Changes to a Minibinder Against a DUF3842 Family Protein

The target was a DUF3842 family protein from Bacillota.

Target sequence: MKVVVIDGQGGRIGKTIIEQIRKKLPLVEIIGVGANSIAASAMLKAGATACASGENAAIYNCSDADVICGALGIAFANSMYGEISPKMARAVSESGAMKLLIPMKNGGIRVLGVEEKAVLLYVEEMVGEIVRLAEQK

Starting binder sequence: GKEEEGLAELEALRAEGVKFNPNMLKNWYAYLKEGEVSPESYKEGSPERRFLEAVLALGEEAIAQQ

Backbone model:
């Protein structure tokens, strides 16, 4: 099972996701894809198996991912002040992977019917889904 | 000793195709010591249990040298 975690800016969300995954699944393959090198570095230090940065890395790794994780904005063109390029957002949305996305309140996106929670609580739900998917193998 | 057994087990896991980031060994050791993860939560003989037991056997000092 290949998990791809995508983040931009300072990599804070991606770091948190990877840290929490590793507490439950120490050996799962995690590829961190940063929209920039700072985010990629943060995810590598958090425990990703490997990391890369940039548009082509996102396109390449999304194509064969089983699960794609990140803030909801990674699927929306020009999110994170433009760090998520249209091609990156397209690669996320067109991937055959399961998308587990945290509904952040930024970027003009509001998901109706979703309970507002602290980011860590969303991450705990996300990790629970990843564990369930890993057990099906 | 236990350190040598831990190193041998990590190499055996890699030979079996298990991938892990060696820079994370001290993080997993800390998680184990703090009770955040436990080898007993995994099936006996599973790669996860073998890995976590190997990290514990390796110990903090040997991990710092990896």
């Amino acid at each position: 099972m290949k998990v791809v975690v995508i983040d931009g800016q300072g990599g804070r969300i991606g770091k948190t996701i990877i840290e929490q995954i590793r507490k439950k699944l120490p050996l799962v393959e995690i590829i961190g894809v940063g929209a920039n090198s700072i985010a990629a570095s943060a995810m590598l230090k958090a425990g990703a198996t490997a990391c890369a940065s940039g548009e082509n890395a996102a396109i390449y790794n999304c194509s064969d991912a089983d699960v794609i994780c990140g803030a909801l904005g990674i699927a929306f063109a020009n999110s994170m002040y433009g760090e998520i390029s249209p091609k990156m957002a397209r690669a996320v949305s067109e991937s055959g992977a399961m998308k587990l996305l945290i509904p952040m309140k930024n970027g003009g996106i509001r998901v109706l019917g979703v309970e507002e929670k602290a980011v860590l609580l969303y991450v705990e739900e996300m990790v629970g889904e990843i564990v369930r998917l890993a057990e099906q193998k | 000793g236990k350190e040598e057994e831990g190193l041998a087990e990590l190499e055996a896991l890699r030979a079996e195709g298990v991938k892990f980031n060696p820079n994370m060994l001290k993080n997993w050791y800390a998680y184990l010591k703090e009770g955040e993860v436990s080898p007993e939560s995994y099936k006996e003989g599973s790669p996860e249990r073998r890995f976590l037991e190997a990290v514990l056997a390796l110990g903090e000092e040997a991990i710092a040298q990896q």

All structures and effects on binding described here were predicted by computer, and none was measured in a laboratory.

1. P22A/F51Y was made from the starting design, the first template. Binder Pro22, in helix 2, had no steady target contact, while Phe51, in helix 3, lay against target Pro26 and Leu27. The variant's predicted engagement with the target intensified, and it became the template. Ala22 stayed clear of the target, and Tyr51 kept only Leu27. Binder Asn23 now reached target Lys45 and binder Trp28 reached target Lys23, while binder Leu52 left target Pro26. The binder may have settled differently, but neither change could be credited alone.

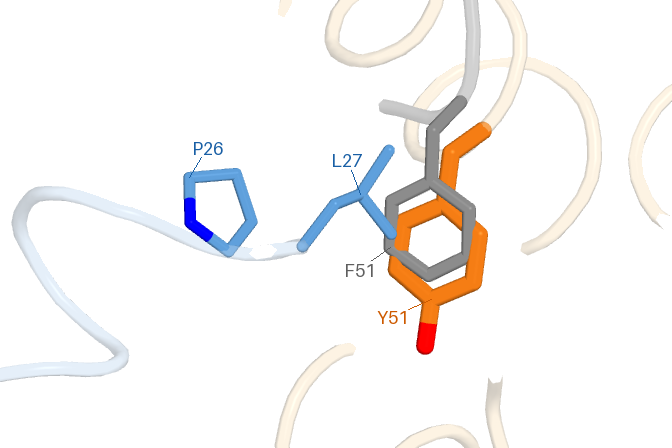
F51Y beside target Pro26 and Leu27, with the old side chain in gray, the new one in orange and target residues in blue. Dashes in these pictures mark polar contacts in a single prediction; the text counts only contacts that most of the models share.

2. L7M/I63V changed binder Leu7 in helix 1 and Ile63 in helix 4, neither in steady contact with the target. The variant was predicted to bind about as well as the template and was not kept. Met7 and Val63 also made no steady contact, as might be expected of conservative hydrophobic exchanges away from the interface.

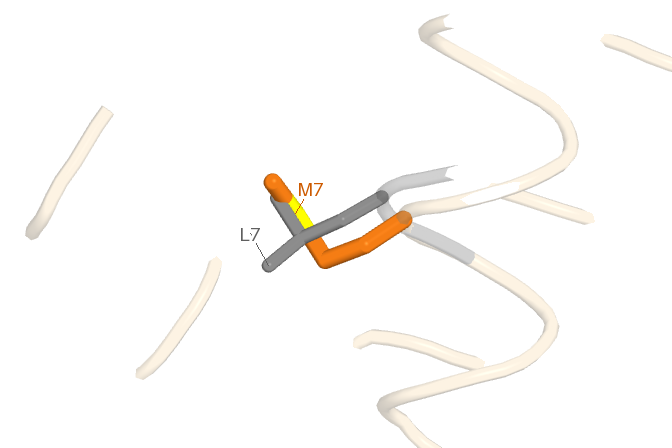
L7M, with no target residue near enough to be drawn.

3. M24E/N27E altered two binder residues in helix 2. Met24 rested against target Arg22 and Gly47, and Asn27 hydrogen-bonded to the backbone of target Lys45 and Ala46. The prediction was for far looser binding, and the template stood. The variant could not be placed on the target with confidence, so its contacts were unknown. Glutamate offers neither methionine's nonpolar surface nor asparagine's hydrogen-bond donor, and either loss could have mattered.

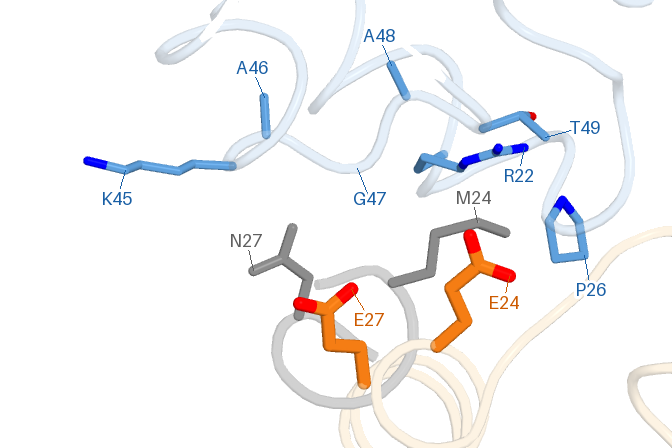
M24E/N27E with target Arg22, Pro26 and the stretch from Lys45 to Thr49.

4. Y31F/E36K changed two binder residues that met target Lys23: Tyr31 in helix 2 lay against it, and Glu36 in a loop formed a salt bridge with it. Predicted engagement faded, and the variant was set aside. Phe31 touched target Arg22 as well as Lys23, but Lys36 put a positive charge beside that lysine. Turning attraction into repulsion was the likelier cause, although the missing tyrosine hydroxyl could have contributed.

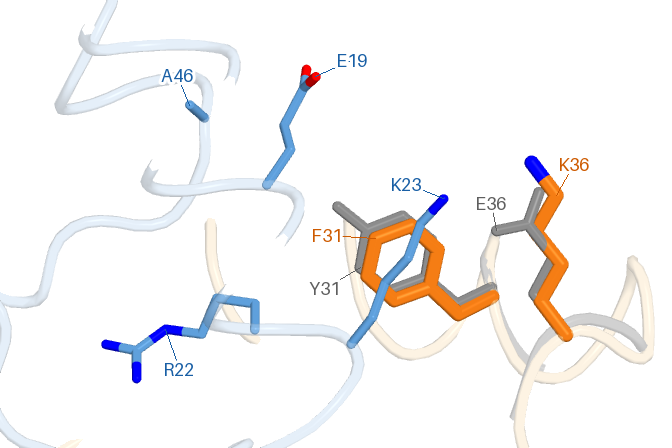
Y31F/E36K with target Glu19, Arg22, Lys23 and Ala46.

5. L25I/W28H fell in binder helix 2, where Leu25 had no steady target contact and Trp28 covered target Arg22, Lys23 and Pro26. This variant was predicted to be a far stronger binder, and it became the template. Ile25 remained out of contact. His28 gave up Lys23 but stayed against Arg22 and Pro26 and formed a hydrogen bond to the Arg22 backbone. Elsewhere, binder Phe20 reached target Leu27, binder Tyr51 reached target Pro26, and binder Asn23 bonded to the backbone of target Leu44. A salt bridge from binder Lys19 to target Glu29 disappeared. The smaller, polar ring may have let the helix seat better, though an indirect effect of Ile25 could not be excluded.

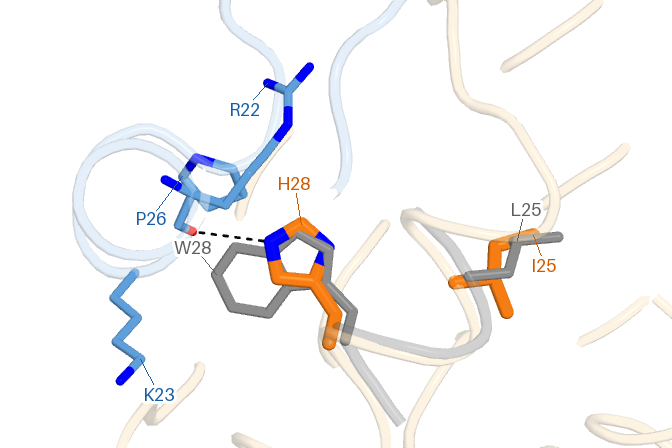
L25I/W28H with target Arg22, Lys23 and Pro26.

6. M24N/V37Y replaced binder Met24, which lay against target Arg22 and Gly47, and the binder's loop residue Val37, which touched target Lys23. Binding was predicted to be much looser, and the template was retained. Asn24 hydrogen-bonded to the Gly47 backbone but left Arg22, while Tyr37 still met Lys23. Binder Glu36 and Glu48 added contact with target Lys23 and Leu27, respectively. A short polar side chain probably substituted poorly for methionine despite the new bond, and the bulk of Tyr37 may also have cost something.

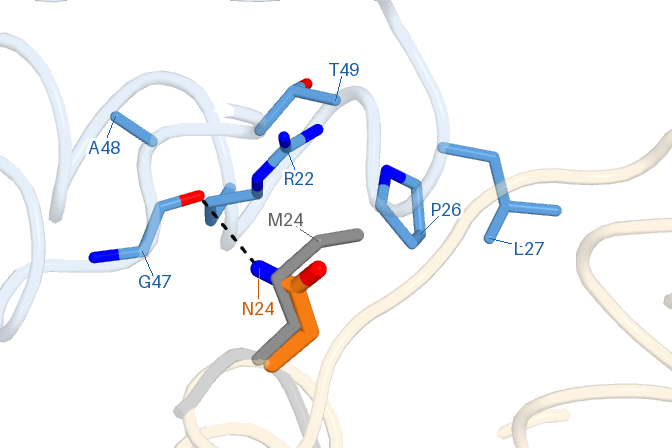
M24N with target Arg22, Pro26, Leu27, Gly47, Ala48 and Thr49.

7. K19R/N27E changed the binder's loop residue Lys19, which only grazed target Leu27 and Thr49, and Asn27, which bonded to the backbone of target Lys45 and Ala46. The variant's engagement was predicted to weaken, so it was dropped. Arg19 formed a salt bridge with target Glu29 and lay against Thr49. Glu27, however, lost the backbone bonds and sat near the like charge of target Glu19. Those penalties seemed to outweigh anything the arginine offered.

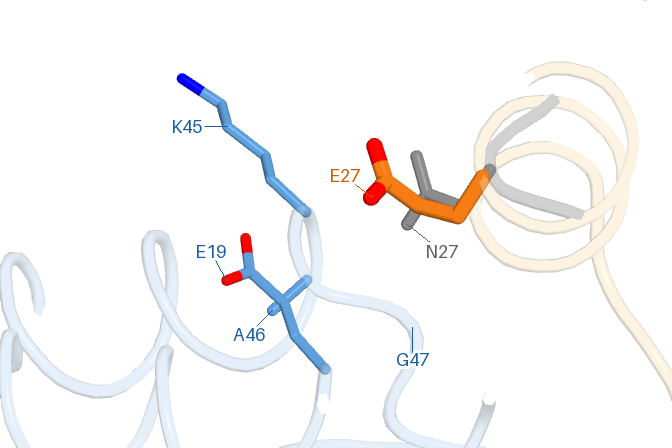
N27E with target Glu19, Lys45, Ala46 and Gly47.

8. Y31F/E48K altered binder Tyr31, beside target Lys23, and Glu48 in helix 3, beside target Pro26. The variant was predicted to be a weaker binder than the template and was not adopted. Phe31 again touched target Arg22 and Lys23. Lys48 only brushed target Pro26 and Leu27, and binder Tyr51 lost Pro26. Thinner packing around the proline was a plausible cause, but since both variants containing Y31F had declined, that change was also suspect.

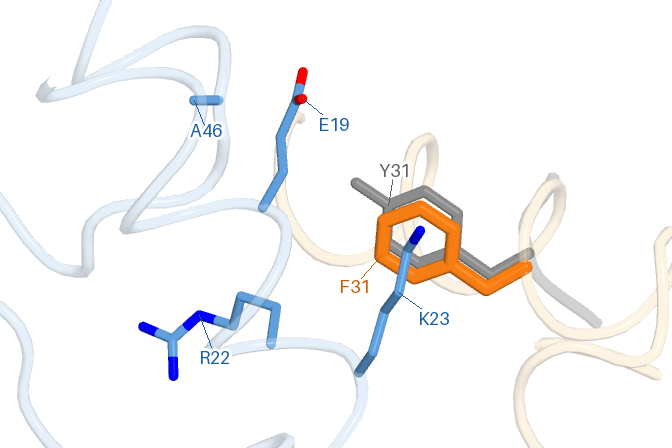
Y31F with target Glu19, Arg22, Lys23 and Ala46.

9. N27R/E48H replaced binder Asn27, the partner of the target's Lys45 and Ala46 backbone, and binder Glu48, which rested on target Pro26. Looser binding was predicted, and the template stayed. Arg27 bonded to the Lys45 backbone, lay against target Glu19 and Ala46, and formed a salt bridge with Glu19, but it also approached the positive target Lys15. His48 touched target Pro26 and Leu27. Repulsion and the lost Ala46 bond may have offset the added contacts. With both charges now tried at position 27, a compact neutral amide looked the better fit.

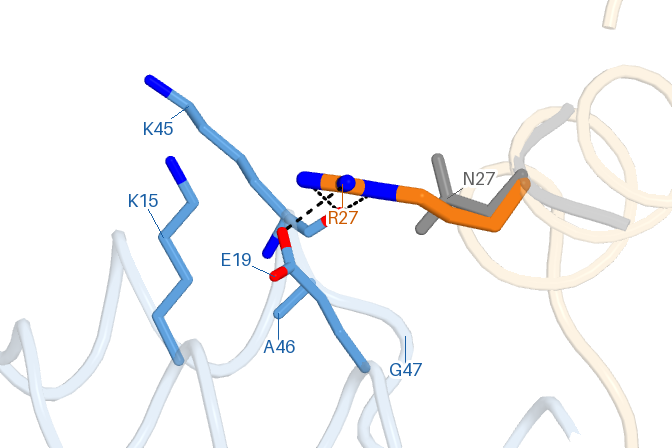
N27R with target Lys15, Glu19, Lys45, Ala46 and Gly47.

10. N23D/M24Y changed neighbors in binder helix 2. Asn23 bonded to the backbone of target Leu44 and touched Lys45, while Met24 lay against target Arg22 and Gly47. Predicted engagement fell sharply, and the variant was discarded. Asp23 kept only a faint contact with Leu44. Tyr24 retained methionine's partners and added target Ala48. A rigid ring may have fitted poorly where a flexible chain had been, and the charged aspartate may have added to the loss.

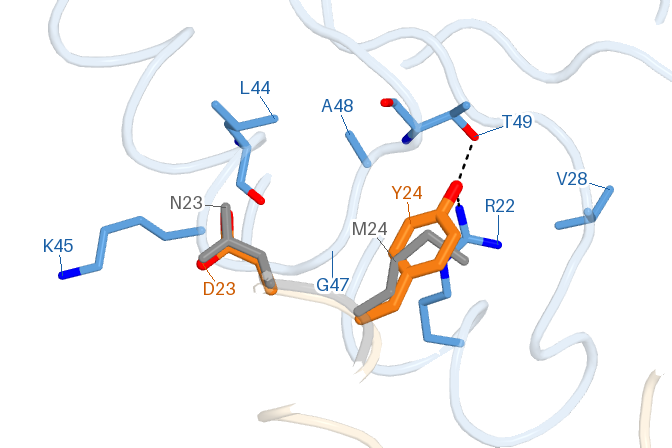
N23D/M24Y with target Arg22, Val28, Leu44, Lys45, Gly47, Ala48 and Thr49.

11. N23I/Y31Q removed binder Asn23 from target Leu44 and Lys45, and binder Tyr31 from target Lys23. The variant was predicted to be a much weaker binder and was not kept. Ile23 touched Leu44 and Lys45 without a hydrogen bond, Gln31 scarcely reached Lys23, and binder Lys19 regained its salt bridge with target Glu29. An aromatic ring can shelter the hydrocarbon stem of a lysine, so its loss was a likely contributor, though the two changes could not be separated.

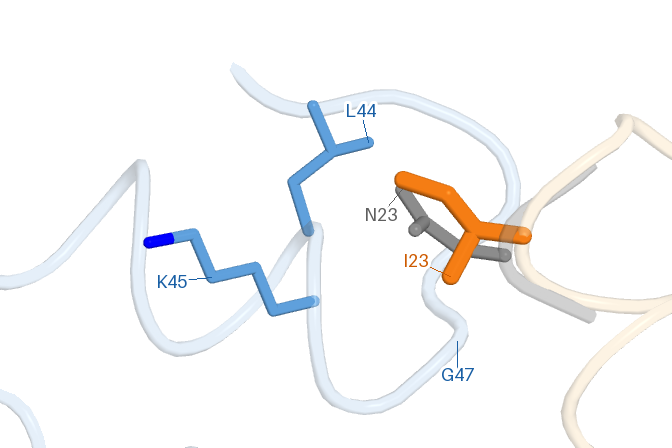
N23I with target Leu44, Lys45 and Gly47.

12. N23G/E36R changed binder Asn23, which met target Leu44 and Lys45, and binder Glu36, the salt-bridge partner of target Lys23. The prediction pointed to looser binding, and the template remained. Gly23 made no steady contact, and Arg36 placed a like charge near Lys23, as lysine had earlier. Repulsion probably contributed, and glycine may also have loosened the helix.

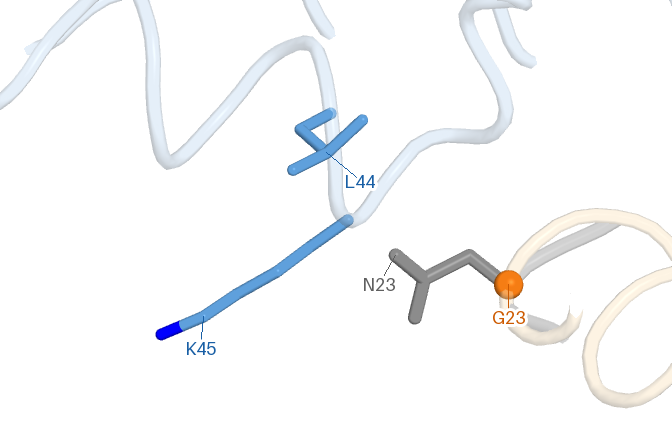
N23G with target Leu44 and Lys45.

13. N21E/N27L replaced two binder asparagines that bonded to the target's backbone: Asn21, in a loop, at Ala48 and Thr49, and Asn27 at Lys45 and Ala46. Engagement was predicted to fade greatly, and the variant was set aside. Glu21 only skimmed Thr49, and Leu27 lay against target Arg22. Binder Asn23 gained a bond to the target's Ala48 backbone but left Lys45, and binder Glu36 added packing against target Lys23. These gains apparently could not replace the bonds made by the two amides.

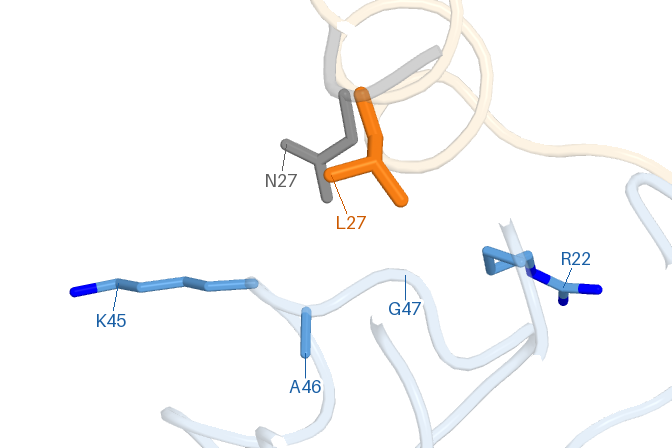
N27L with target Arg22, Lys45, Ala46 and Gly47.

14. K26R/E34S changed binder Lys26 and Glu34, both in helix 2 and without steady target contact. The variant was predicted to bind much as the template did and was not carried forward. Arg26 and Ser34 likewise stayed off the target, which suggested some freedom at these positions even within a helix that carried much of the interface.

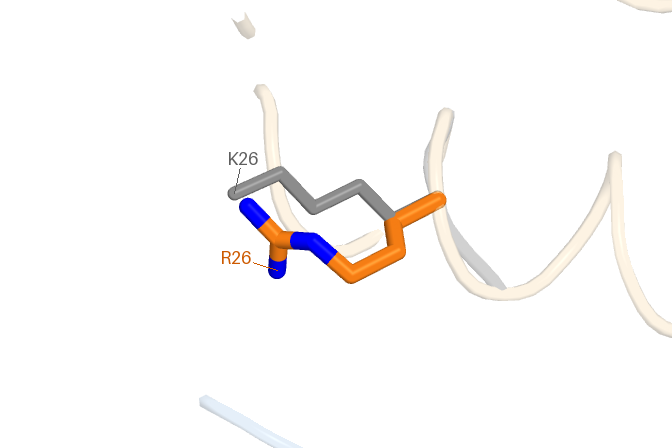
K26R, with no target residue close enough to appear.

15. E36K/Y51R replaced binder Glu36, paired with target Lys23, and binder Tyr51, which covered target Pro26 and Leu27. Far looser binding was predicted, and the template was kept. No reliable arrangement of the complex emerged, so new contacts could not be assigned. E36K had accompanied a smaller decline in variant 4, which suggested that a charged side chain was also unwelcome at the nonpolar patch facing position 51.

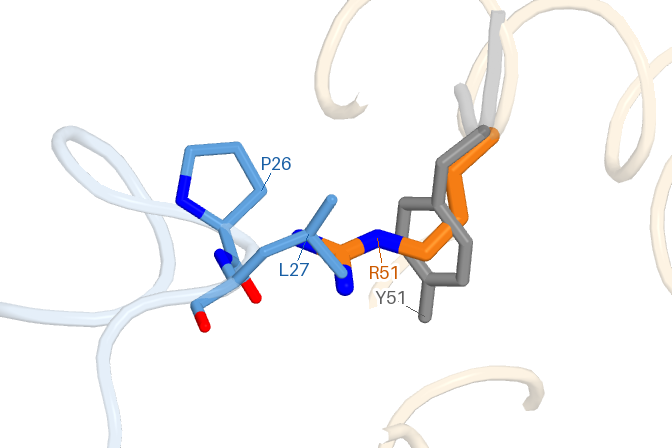
Y51R with target Pro26 and Leu27, the variant overlaid on the template's pose.

16. M24L/P47F altered binder Met24, against target Arg22 and Gly47, and Pro47 in helix 3, which lightly touched target Leu27. The variant's predicted engagement diminished, and it was dropped. Leu24 kept both partners, Phe47 remained marginal, and binder Asn23 lost target Lys45. The contacts explained little of this result. Leucine's branching may have fitted less well, or removing the proline may have disturbed helix 3.

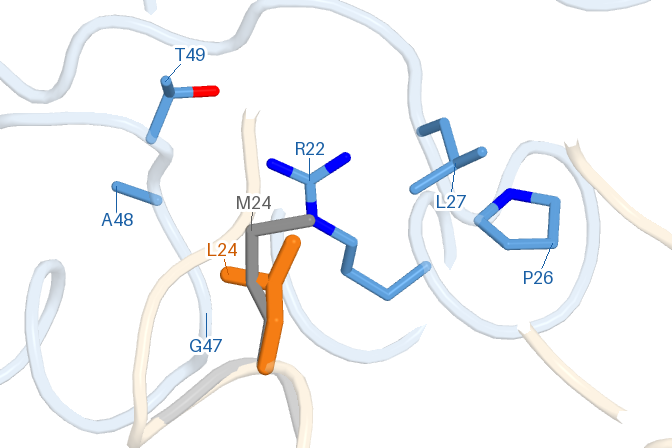
M24L with target Arg22, Pro26, Leu27, Gly47, Ala48 and Thr49.

17. N23Y/Y42D changed binder Asn23, which bonded to the backbone of target Leu44 and touched Lys45, and the binder's loop residue Tyr42, which bonded to the backbone of target Lys24 and rested on Pro26. Predicted binding was essentially no different from that of the template, which stayed in place. Tyr23 lay against Leu44 and Lys45, Asp42 hardly reached Pro26, and binder Glu48 gained target Leu27. The lost hydrogen bonds were either dispensable or offset by new packing. The earlier declines involving position 23 might therefore have owed much to the accompanying changes.

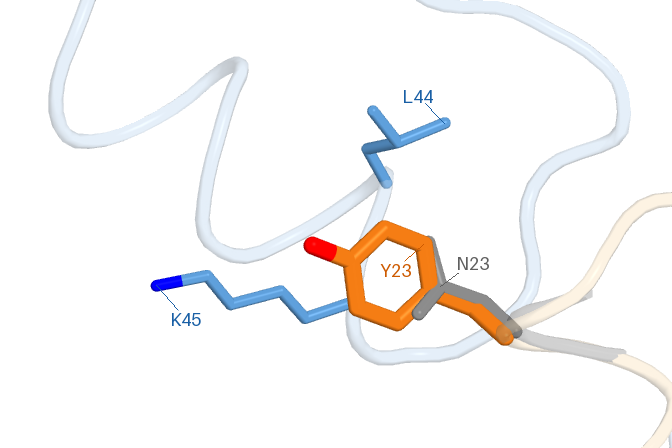
N23Y with target Leu44 and Lys45.

18. P47I/Y51I changed two residues in binder helix 3: Pro47, at the fringe of target Leu27, and Tyr51, across target Pro26 and Leu27. Binding was predicted to loosen greatly, and the variant was not adopted. Both isoleucines touched Leu27, but Ile51 missed Pro26. Binder Phe20 lost target Leu27, and binder Leu52 lost target Pro26. Hydrophobicity alone seemed insufficient here, perhaps because a broad ring was needed to support the surrounding contacts, although the loss of Pro47 could have shared the blame.

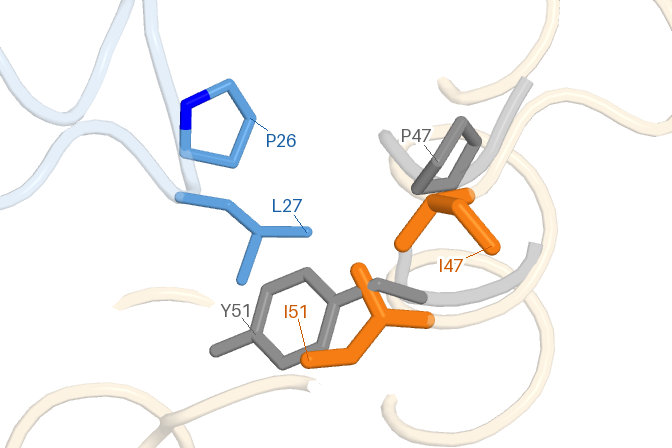
P47I/Y51I with target Pro26 and Leu27.

19. E36D/L52K replaced binder Glu36, salt-bridged to target Lys23, and Leu52 in helix 3, which lay on target Pro26. Predicted engagement faded, and the template stood. Asp36 touched Lys23 without forming the bridge, and Lys52 had no steady contact. Binder His28 lost its bond and packing with target Arg22, and binder Val37 left target Lys23. Aspartate was probably too short despite its negative charge, and lysine at 52 may have further unsettled the interface.

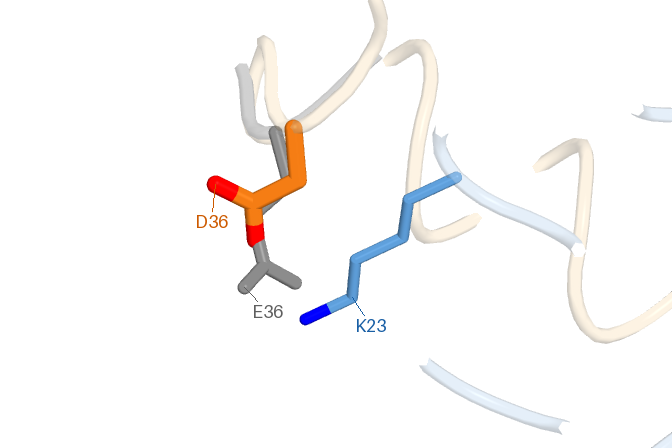
E36D with target Lys23.

The best design overall was variant 5, carrying P22A/L25I/W28H/F51Y. It was predicted to bind far better than the starting design, and its interface was modelled with confidence.

Final binder sequence: GKEEEGLAELEALRAEGVKFNANMIKNHYAYLKEGEVSPESYKEGSPERRYLEAVLALGEEAIAQQ

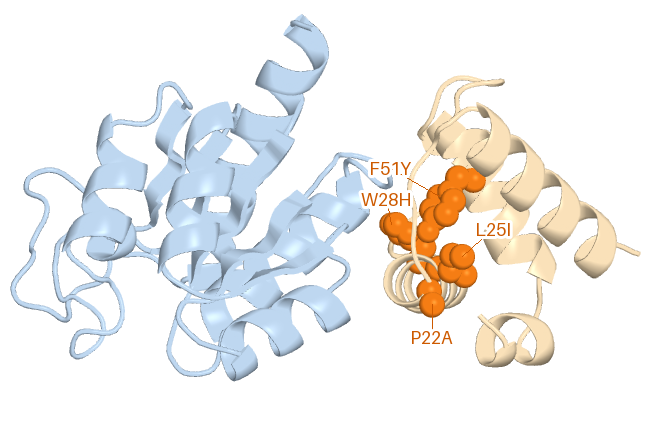
The final complex, with the target in pale blue, the binder in pale orange and the side chains that differ from the start as orange spheres.

Because every variant paired two changes, the preferences at single positions remained inferences. The predictions favored neutral hydrogen-bonding groups facing the target's exposed backbone: binder Asn21 for Ala48 and Thr49, Asn27 for Lys45 and Ala46, and the compact His28 ring for Arg22. Binder position 24 did best with flexible, nonpolar methionine against target Arg22 and Gly47. At target Lys23, they favored binder Tyr31 and Val37 for packing and Glu36 for a negative charge with enough reach. Target Pro26 and Leu27 called for mostly nonpolar cover, supplied by an aromatic ring at binder position 51 with Val18, Phe20, Glu48 and Leu52 around it. Binder Asn23 and Tyr42 also took part but could be replaced together by tyrosine and aspartate at little predicted cost.

The predictions weighed against a positive charge at binder position 36, charged or hydrophobic replacements at 27, polar or bulky ones at 24, and loss of the ring at 31 or 51. They did not reward an added salt bridge or extra packing that came at the expense of these core contacts.